Researcher: A phenylalanine juts from a helix at this site on PTS system fructose-like EIIB component 1, from Escherichia coli O157:H7.

The target sequence is: MSKKLIALCACPMGLAHTFMAAQALEEAAVEAGYEVKIETQGADGIQNRLTAQDIAEATIIIHSVAVTPEDNERFESRDVYEITLQDAIKNAAGIIKEIEEMIASEQQ

The starting antibody Fv, numbered sequentially along each chain, is: VH: EVQLVESGGGLVQPGRSLRLSCTASGFTSKFRIHSWVRQAPGKGLEWVAEIIIWSDGQHTEYAESVKGRFTISRDDSKSIVYLQMNSLRTEDTALYYCTRLDVAIVDEDDEFYFYIDVWGKGTTVTVSS VL: DIQMTQSPSSVSASVGDRVTITCRASQSIGKELNWYQQKPGKAPKLLIYAASSLQSGVPSRFSGSGSGTDFTLTISSLQPEDFASYFCQQWDGTRLTFGGGTKVEME

Here is the predicted structure of the unmutated complex.
């Protein structure tokens, strides 16, 4: 069983921060053993859009956002971990570890 | 250490095309920001184009004076950034610098700030009849 | 696009003089303003980023100040190697703009 992490990074004006956050999350998730897909939303539109299958299959869903994402209703049935773009850039690995620990404690 | 080396400049007639290359070395991150900045003889600095690169995508922007005529692109397998310049005009005559933007956190406000930290030596483009 | 108005366009000064160069942004840019030095025949070199943060290896006689729309580069006591052109620059996360430059010349 592969584990999958998906994320959405969004900022209407801060394109560089959005892509830095996406890169930081990807690197940390790969290091933690996840298959990864990250959607970005910014002034250039949506890139790498998450599908319904992606959302259904994910173990962890992160929103690293400065604004409410476009088409956010896609996520209504899932637990989503919301962080800032700065949180992702500074501490993606620590955040993923905290989420893993929360999930593990819920399964006790 | 990051180094940038431009090539592909030369003398061309108006209306013709030229492709500049910027060979980049020494990067440790897949996230990169590169710009082309030009300087006409005896004039100031003018931003031309930029590309933001990350593992799953890219974003490009252009100065209004070159939009529709110039295209910035990349080939990560060769660590090269390109500037394709079409429909060249005499006012495009300049020394073209390839640059890299880097980022720092300023302790006082814990914010990220971007600046150009690496410049190539430049490659000269001359457009004249 | 954000317009950067830099003044003066040139200044004649002597070694030991205090030199002040200003930039004004057409809208607030917070502290997202950088200063570069360019000597003839050379590529520009970063002096100051984030309005007031001195780049490593830059002499302490250089200082920057300002936020919002009005920014200043000061050379407290001009040295022979400081005769050069100076440019301010902003980046709004998508588009990059330079000021028109200031040439600091020996009187």
């Amino acid at each position: 069983m592969s584990k999958k992490l998906i994320a959405l990074c969004a900022c209407p004006m801060g394109l560089a921060h959005t892509f830095m956050a996406a890169q930081a999350l990807e690197e940390a998730a790969v290091e933690a053993g996840y298959e990864v897909k990250i959607e970005t939303q910014g002034a250039d539109g949506i890139q790498n859009r998450l599908t319904a299958q992606d959302i259904a299959e994910a173990t962890i869903i992160i929103h690293s956002v400065a604004v409410t994402p476009e088409d956010n209703e896609r996520f209504e049935s899932r637990d989503v971990y919301e962080i800032t773009l700065q949180d992702a850039i500074k501490n993606a690995a620590g955040i993923i570890k905290e989420i893993e620990e929360m999930i593990a404690s819920e399964q006790q | 250490e990051v180094q940038l080396v431009e090539s592909g400049g030369g003398l061309v007639q108006p209306g013709r095309s030229l492709r500049l290359s910027c060979t980049a070395s020494g990067f440790t991150s897949k996230f990169r920001i590169h710009s082309w900045v030009r300087q006409a003889p005896g004039k100031g600095l003018e931003w031309v184009a930029e590309i933001i690169i990350w593992s799953d995508g890219q974003h490009t922007e252009y100065a209004e004076s070159v939009k529709g005529r110039f295209t910035i692109s990349r080939d990560d397998s060769k660590s090269i950034v390109y500037l394709q310049m079409n429909s060249l005009r005499t006012e495009d005559t300049a020394l073209y610098y390839c640059t890299r933007l880097d980022v720092a956190i300023v302790d006082e406000d814990d914010e990220f700030y971007f600046y150009i930290d690496v410049w190539g030596k430049g490659t000269t483009v001359t457009v004249s009849s | 696009d954000i317009q950067m108005t830099q003044s003066p366009s040139s200044v004649s000064a002597s070694v030991g003089d205090r030199v002040t160069i200003t930039c004004r942004a057409s809208q607030s840019i917070g502290k997202e303003l950088n200063w570069y030095q360019q000597k003839p025949g050379k590529a520009p070199k970063l002096l100051i980023y984030a309005a007031s943060s001195l780049q490593s290896g830059v002499p302490s006689r250089f200082s920057g100040s300002g936020s919002g729309t009005d920014f200043t580069l000061t050379i407290s006591s001009l040295q022979p190697e400081d005769f050069a052109s100076y440019f301010c620059q902003q980046w709004d996360g998508t588009r990059l703009t330079f000021g028109g430059g200031t040439k600091v010349e020996m009187e």

How do they meet?

Modeller: Structures and outcomes alike come from computed interfaces, not measurements. That phenylalanine is target F19, which forms a nonpolar patch with L15, A16 and M20, bordered by polar Q23 and acidic E26. The antibody's CDR loops cover it, and CDR-H3 also reaches target Q86, I89 and K90. I mark antibody residues heavy or light; all others belong to the target. The baseline is the best design so far.

Researcher: What does heavy G57L do in CDR-H2?

Modeller: It is predicted to boost binding greatly and becomes the baseline. Glycine has no stable contact, whereas leucine lies against target F19 and Q47, plausibly burying more of the aromatic ring. Nearby, heavy K30 gains a salt bridge to E26, heavy W54 takes over hydrogen bonding to Q23 from heavy S55, and heavy D56 no longer sits near the like-charged E26.

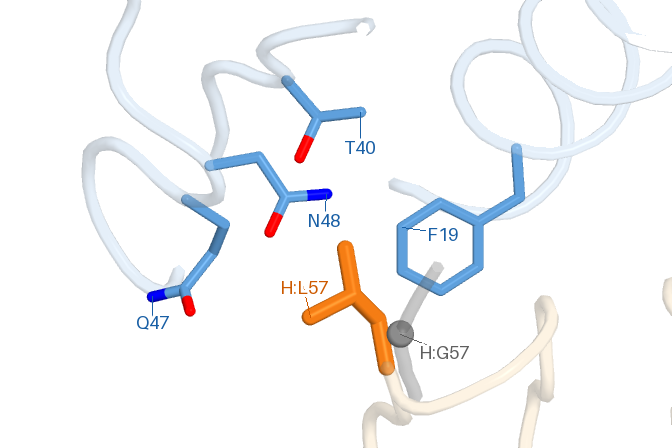
Heavy G57L, with the old residue gray, the new one orange, and target F19, T40, Q47 and N48 blue. Throughout, dashed lines are the polar contacts of just the one model drawn; some don't hold up in repeat predictions, and the text doesn't count them.

Researcher: And heavy I53V, in the same loop?

Modeller: Predicted binding is essentially unchanged, so the baseline stays. Both side chains only graze target F19, which may be why losing one carbon matters little.

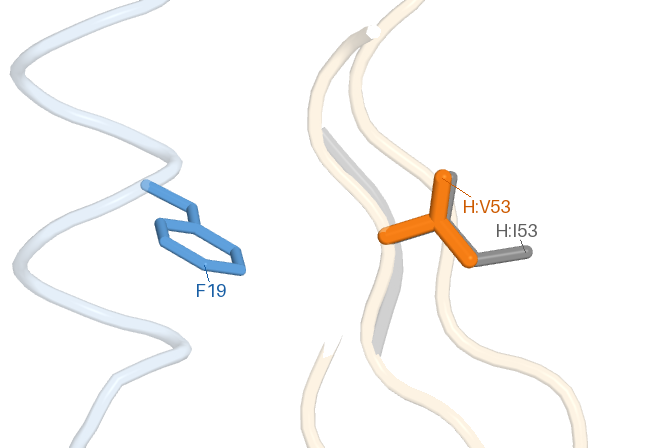
Heavy I53V beside target F19.

Researcher: What about light D92Y, in CDR-L3?

Modeller: The design is predicted to bind about as well and is set aside. Tyrosine rests against target M13, which aspartate hardly reaches, but the added contact brings no evident benefit.

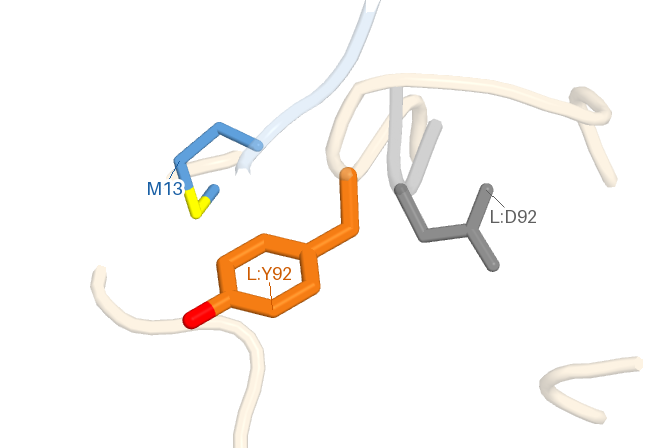
Light D92Y with target M13.

Researcher: How does heavy W54V fare in CDR-H2?

Modeller: This replacement is predicted to diminish binding sharply. Tryptophan spans target F19, A22, Q23, E26 and I38 and hydrogen bonds to Q23. The much smaller valine touches only F19 and Q23, and the salt bridge from heavy K30 disappears too. The surface seems to need a broad side chain.

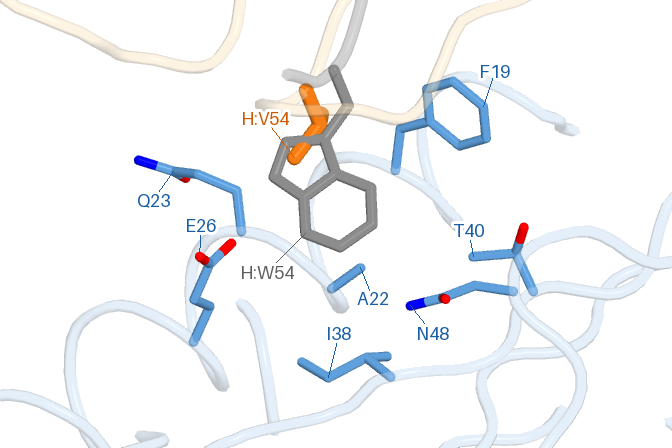
Heavy W54V amid target F19, A22, Q23, E26 and I38.

Researcher: Take heavy W54R+L57G+Q58V together.

Modeller: They are predicted to diminish binding severely. The tryptophan and leucine that cover target F19 are both removed, along with a glutamine that skims F19 and D44. No reliable arrangement of the complex emerges, so the new contacts are unknown, and the loss cannot be pinned on one replacement.

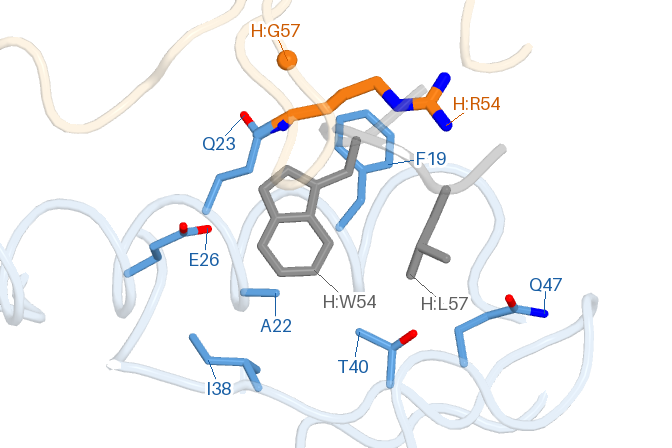
Heavy W54R+L57G with target F19, Q23, E26 and Q47.

Researcher: What happens with heavy K30I, in CDR-H1?

Modeller: Binding is predicted to diminish. Lysine pairs its positive charge with target E26; isoleucine instead leans on Q23 and hydrogen bonds to it through the backbone. Heavy W54 also switches its hydrogen bond from Q23 to E26. These contacts apparently fail to repay the lost salt bridge.

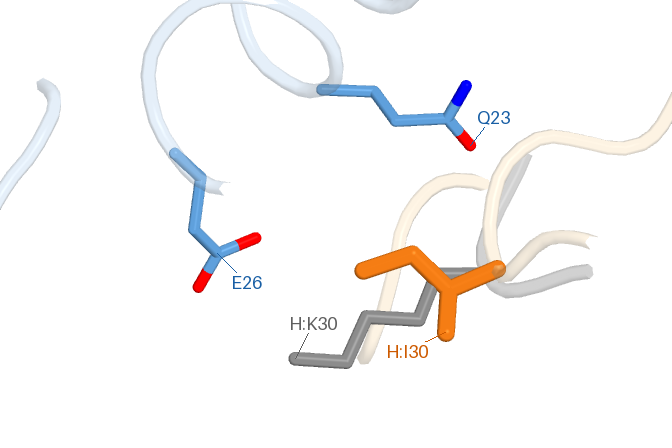
Heavy K30I near target Q23 and E26.

Researcher: And heavy K30G+L57G+Q58E?

Modeller: That combination is predicted to diminish binding greatly. The glycines remove the side chains that meet target E26, F19 and Q47, and may loosen both loops, while glutamate replaces a marginal contact. The antibody's placement is too uncertain to say what forms instead.

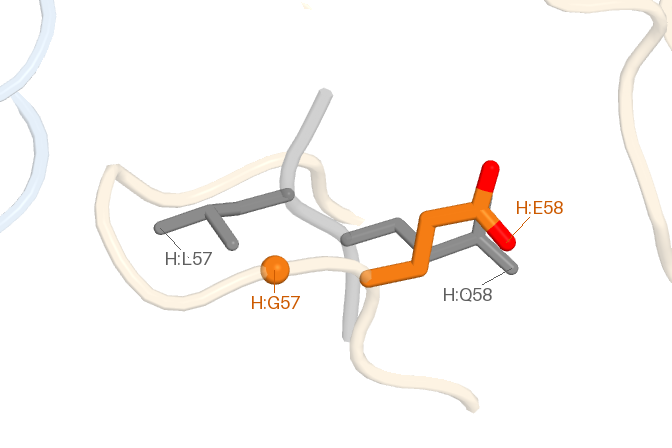
Heavy L57G+Q58E, with the old antibody superimposed on the new pose.

Researcher: What does heavy W54P do?

Modeller: Predicted binding diminishes steeply. Of the tryptophan's partners, proline keeps only target F19. The antibody shifts, heavy F31 leaves A16 and M20, and heavy K30 loses E26. Proline's small ring and constrained backbone may both contribute.

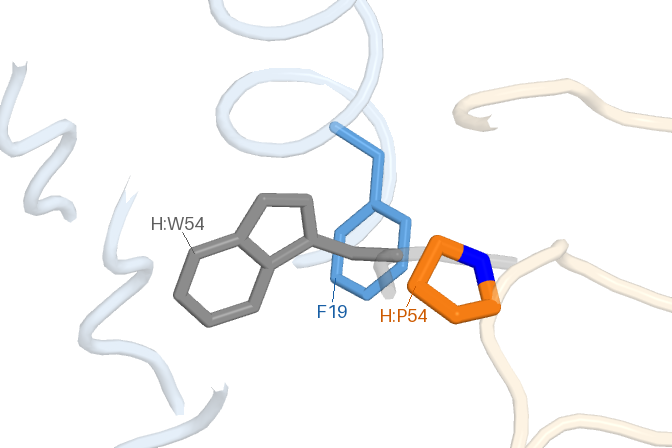
Heavy W54P and target F19, with the old antibody overlaid on the new pose.

Researcher: And heavy W54K?

Modeller: Lysine is also predicted to diminish binding greatly. It lies along target F19, A22 and Q23 and forms a salt bridge with E26, but heavy K30 loses its own bridge there. One charge pair seemingly just displaces another, while the tryptophan's I38 contact and Q23 hydrogen bond are forfeited.

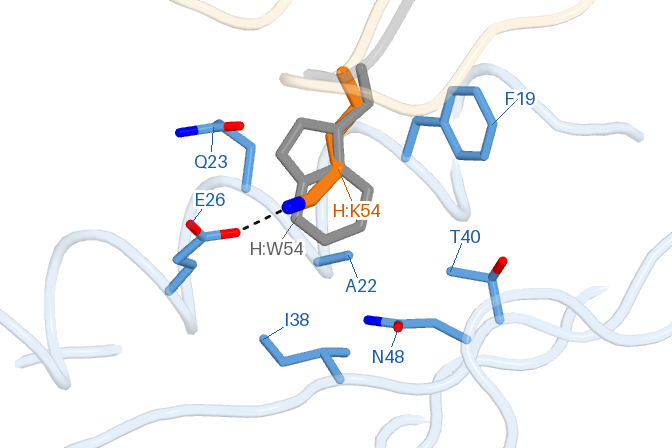
Heavy W54K facing target F19, A22, Q23, E26 and I38.

Researcher: How about heavy Q58V alone?

Modeller: Predicted binding holds level, and the baseline stands. Valine, like glutamine, merely brushes target F19 and D44. This suggests that the loss with heavy W54R+L57G+Q58V comes mainly from the other two replacements.

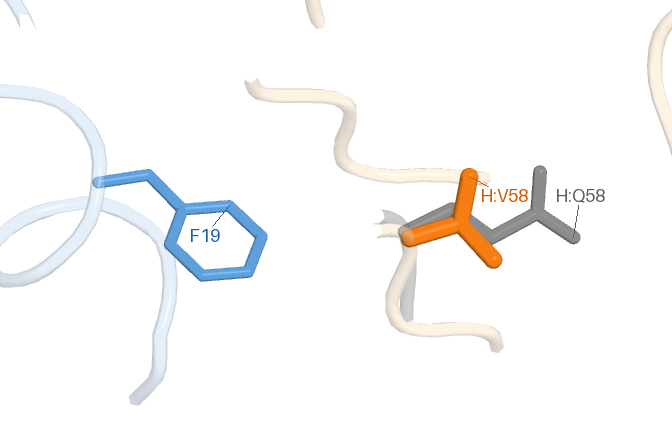
Heavy Q58V beside target F19.

Researcher: What comes of heavy F31Y+W54S+Q58M?

Modeller: Binding is predicted to diminish drastically. In the baseline, heavy F31 in CDR-H1 nestles among target A16, F19, M20 and Q23. This design adds a hydroxyl to that ring, removes the tryptophan and alters a peripheral glutamine. It yields no dependable structure from which to read their separate effects.

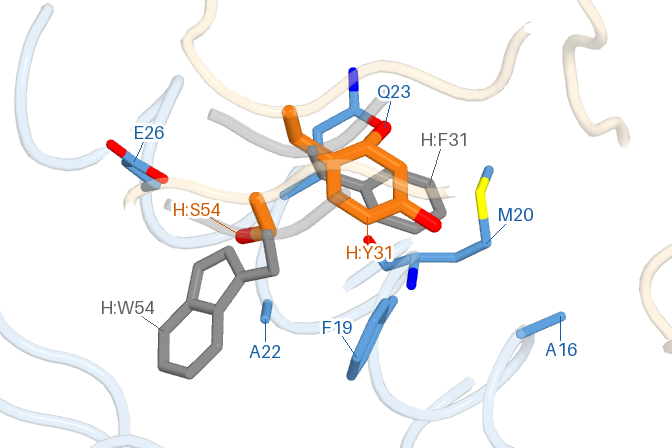
Heavy F31Y+W54S with target A16, F19, M20, A22, Q23 and E26, the old antibody overlaid on the new pose.

Researcher: And heavy W54S by itself?

Modeller: Even alone, it is predicted to diminish binding greatly. Serine touches target F19 and hydrogen bonds to its backbone and to Q23, while heavy S55 adds bonds to Q23 and E26. Yet the tryptophan's wide coverage and the heavy K30 salt bridge are gone. Hydrogen bonds, which compete with water, appear a poor substitute here.

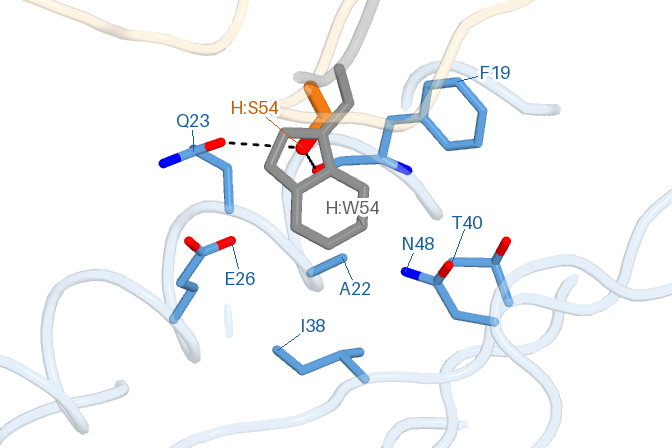
Heavy W54S among target F19, A22, Q23, E26 and I38.

Researcher: Consider heavy K30L + heavy W54I + light D92F.

Modeller: Together they are predicted to diminish binding severely. The charge that meets target E26 and the ring that covers F19 are removed, while the light replacement alters a faint M13 contact. The modelled complex is too doubtful to assign new contacts, but nonpolar character alone seems insufficient.

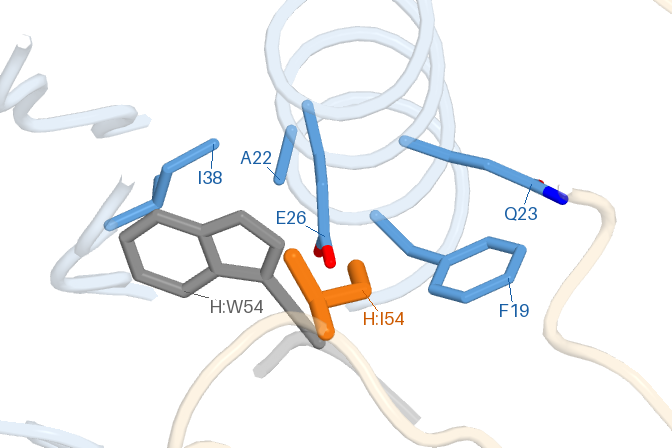
Heavy W54I with target F19, A22, Q23, E26 and I38, the old antibody superimposed on the new pose.

Researcher: What about heavy D110L, in CDR-H3?

Modeller: No appreciable change in binding is predicted, so aspartate stays. Its salt bridge with target K90 gives way to leucine resting on that lysine and making a backbone hydrogen bond to Q86. Lysine offers both a charge and a hydrocarbon stem, so the trade may be even.

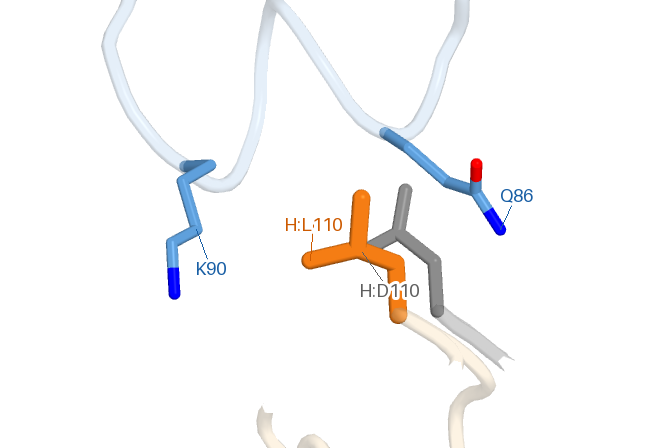
Heavy D110L near target Q86 and K90.

Researcher: And light D92M?

Modeller: It is predicted to boost binding slightly and joins the baseline. Methionine, like aspartate, scarcely reaches target M13, so the contacts do not explain the gain.

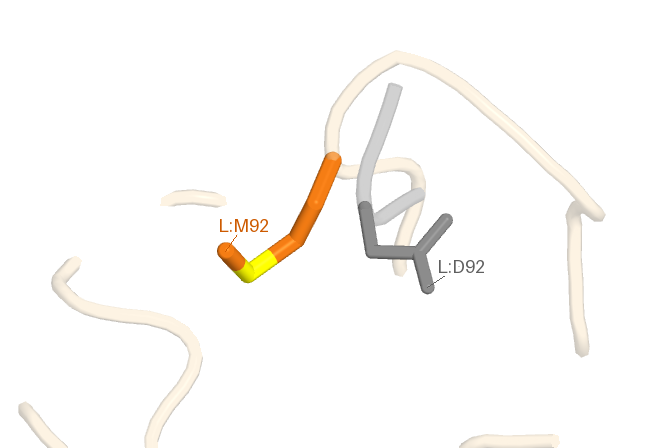
A close view of light D92M.

Researcher: How does heavy I53V+V103A+E111D compare?

Modeller: A slight boost in binding is predicted, and all three replacements carry forward. Heavy V53 still grazes target F19, and in CDR-H3 heavy A103 keeps the M20 contact. Heavy D111 hydrogen bonds to H17 and Q86, where glutamate only skimmed Q86, and heavy F112 gains a backbone bond to H17. However, heavy D110 nears the like-charged D87, and heavy I52 loses A16. No single replacement can take the credit.

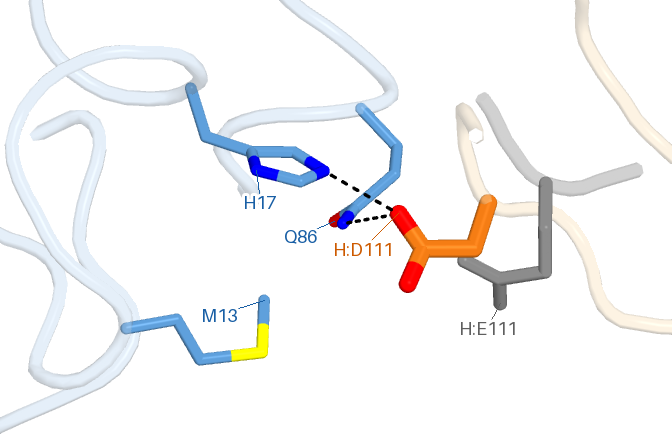
Heavy E111D with target M13, H17 and Q86.

Researcher: What does heavy F31I do?

Modeller: It is predicted to diminish binding sharply. Isoleucine retains target F19, M20 and Q23 and adds a backbone bond to Q23, but misses A16. Heavy K30 loses its salt bridge, and heavy W54 its Q23 hydrogen bond and a T40 contact. The flat phenyl ring may both fill the patch and position its neighbours.

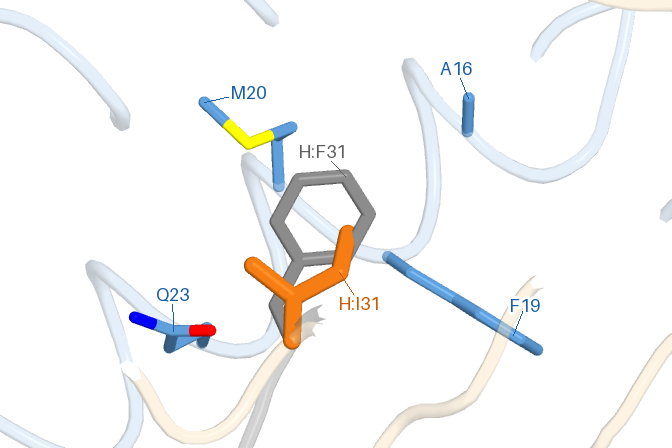
Heavy F31I against target A16, F19, M20 and Q23.

Researcher: And heavy D111E, restoring glutamate?

Modeller: Predicted binding stays much the same, leaving the baseline in place. Glutamate keeps the hydrogen bond to target Q86 and loses the one to H17, while heavy D110 no longer crowds D87. Those changes may offset each other, and either acid seems acceptable.

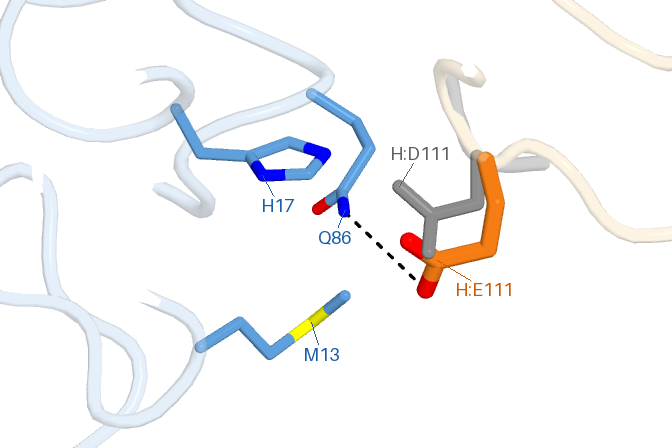
Heavy D111E with target M13, H17 and Q86.

Researcher: Which design ranks highest overall?

Modeller: The one carrying heavy I53V+G57L+V103A+E111D and light D92M. These are predicted to boost binding greatly over the start, with heavy G57L providing the only large step.

Its sequence is: VH: EVQLVESGGGLVQPGRSLRLSCTASGFTSKFRIHSWVRQAPGKGLEWVAEIIVWSDLQHTEYAESVKGRFTISRDDSKSIVYLQMNSLRTEDTALYYCTRLDAAIVDEDDDFYFYIDVWGKGTTVTVSS VL: DIQMTQSPSSVSASVGDRVTITCRASQSIGKELNWYQQKPGKAPKLLIYAASSLQSGVPSRFSGSGSGTDFTLTISSLQPEDFASYFCQQWMGTRLTFGGGTKVEME

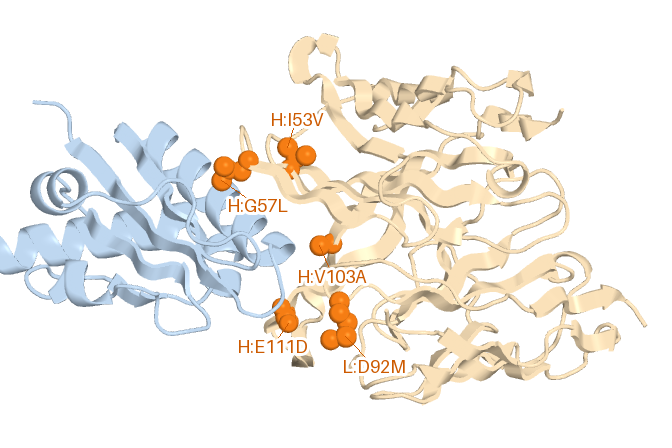
The whole complex, with the target pale blue, the antibody pale orange and side chains that differ from the start as orange spheres.

Researcher: So what does this target want from a binder?

Modeller: The predictions favor broad coverage around target F19: tryptophan at heavy 54, phenylalanine at heavy 31 reaching A16 and M20, and leucine at heavy 57 reaching Q47. At the rim, they favor lysine at heavy 30 opposite E26. Heavy F112, heavy F114 and light W91 add aromatic contacts, and heavy H59 bonds to D44, though no design tests their importance.

There is more latitude at heavy 53, 58, 110 and 111, and at light 92, where methionine has a slight edge. The predictions argue against glycine at heavy 57, trading away the charge at heavy 30, or replacing the rings at heavy 31 and 54 with smaller side chains, even ones that bring new hydrogen bonds or a salt bridge.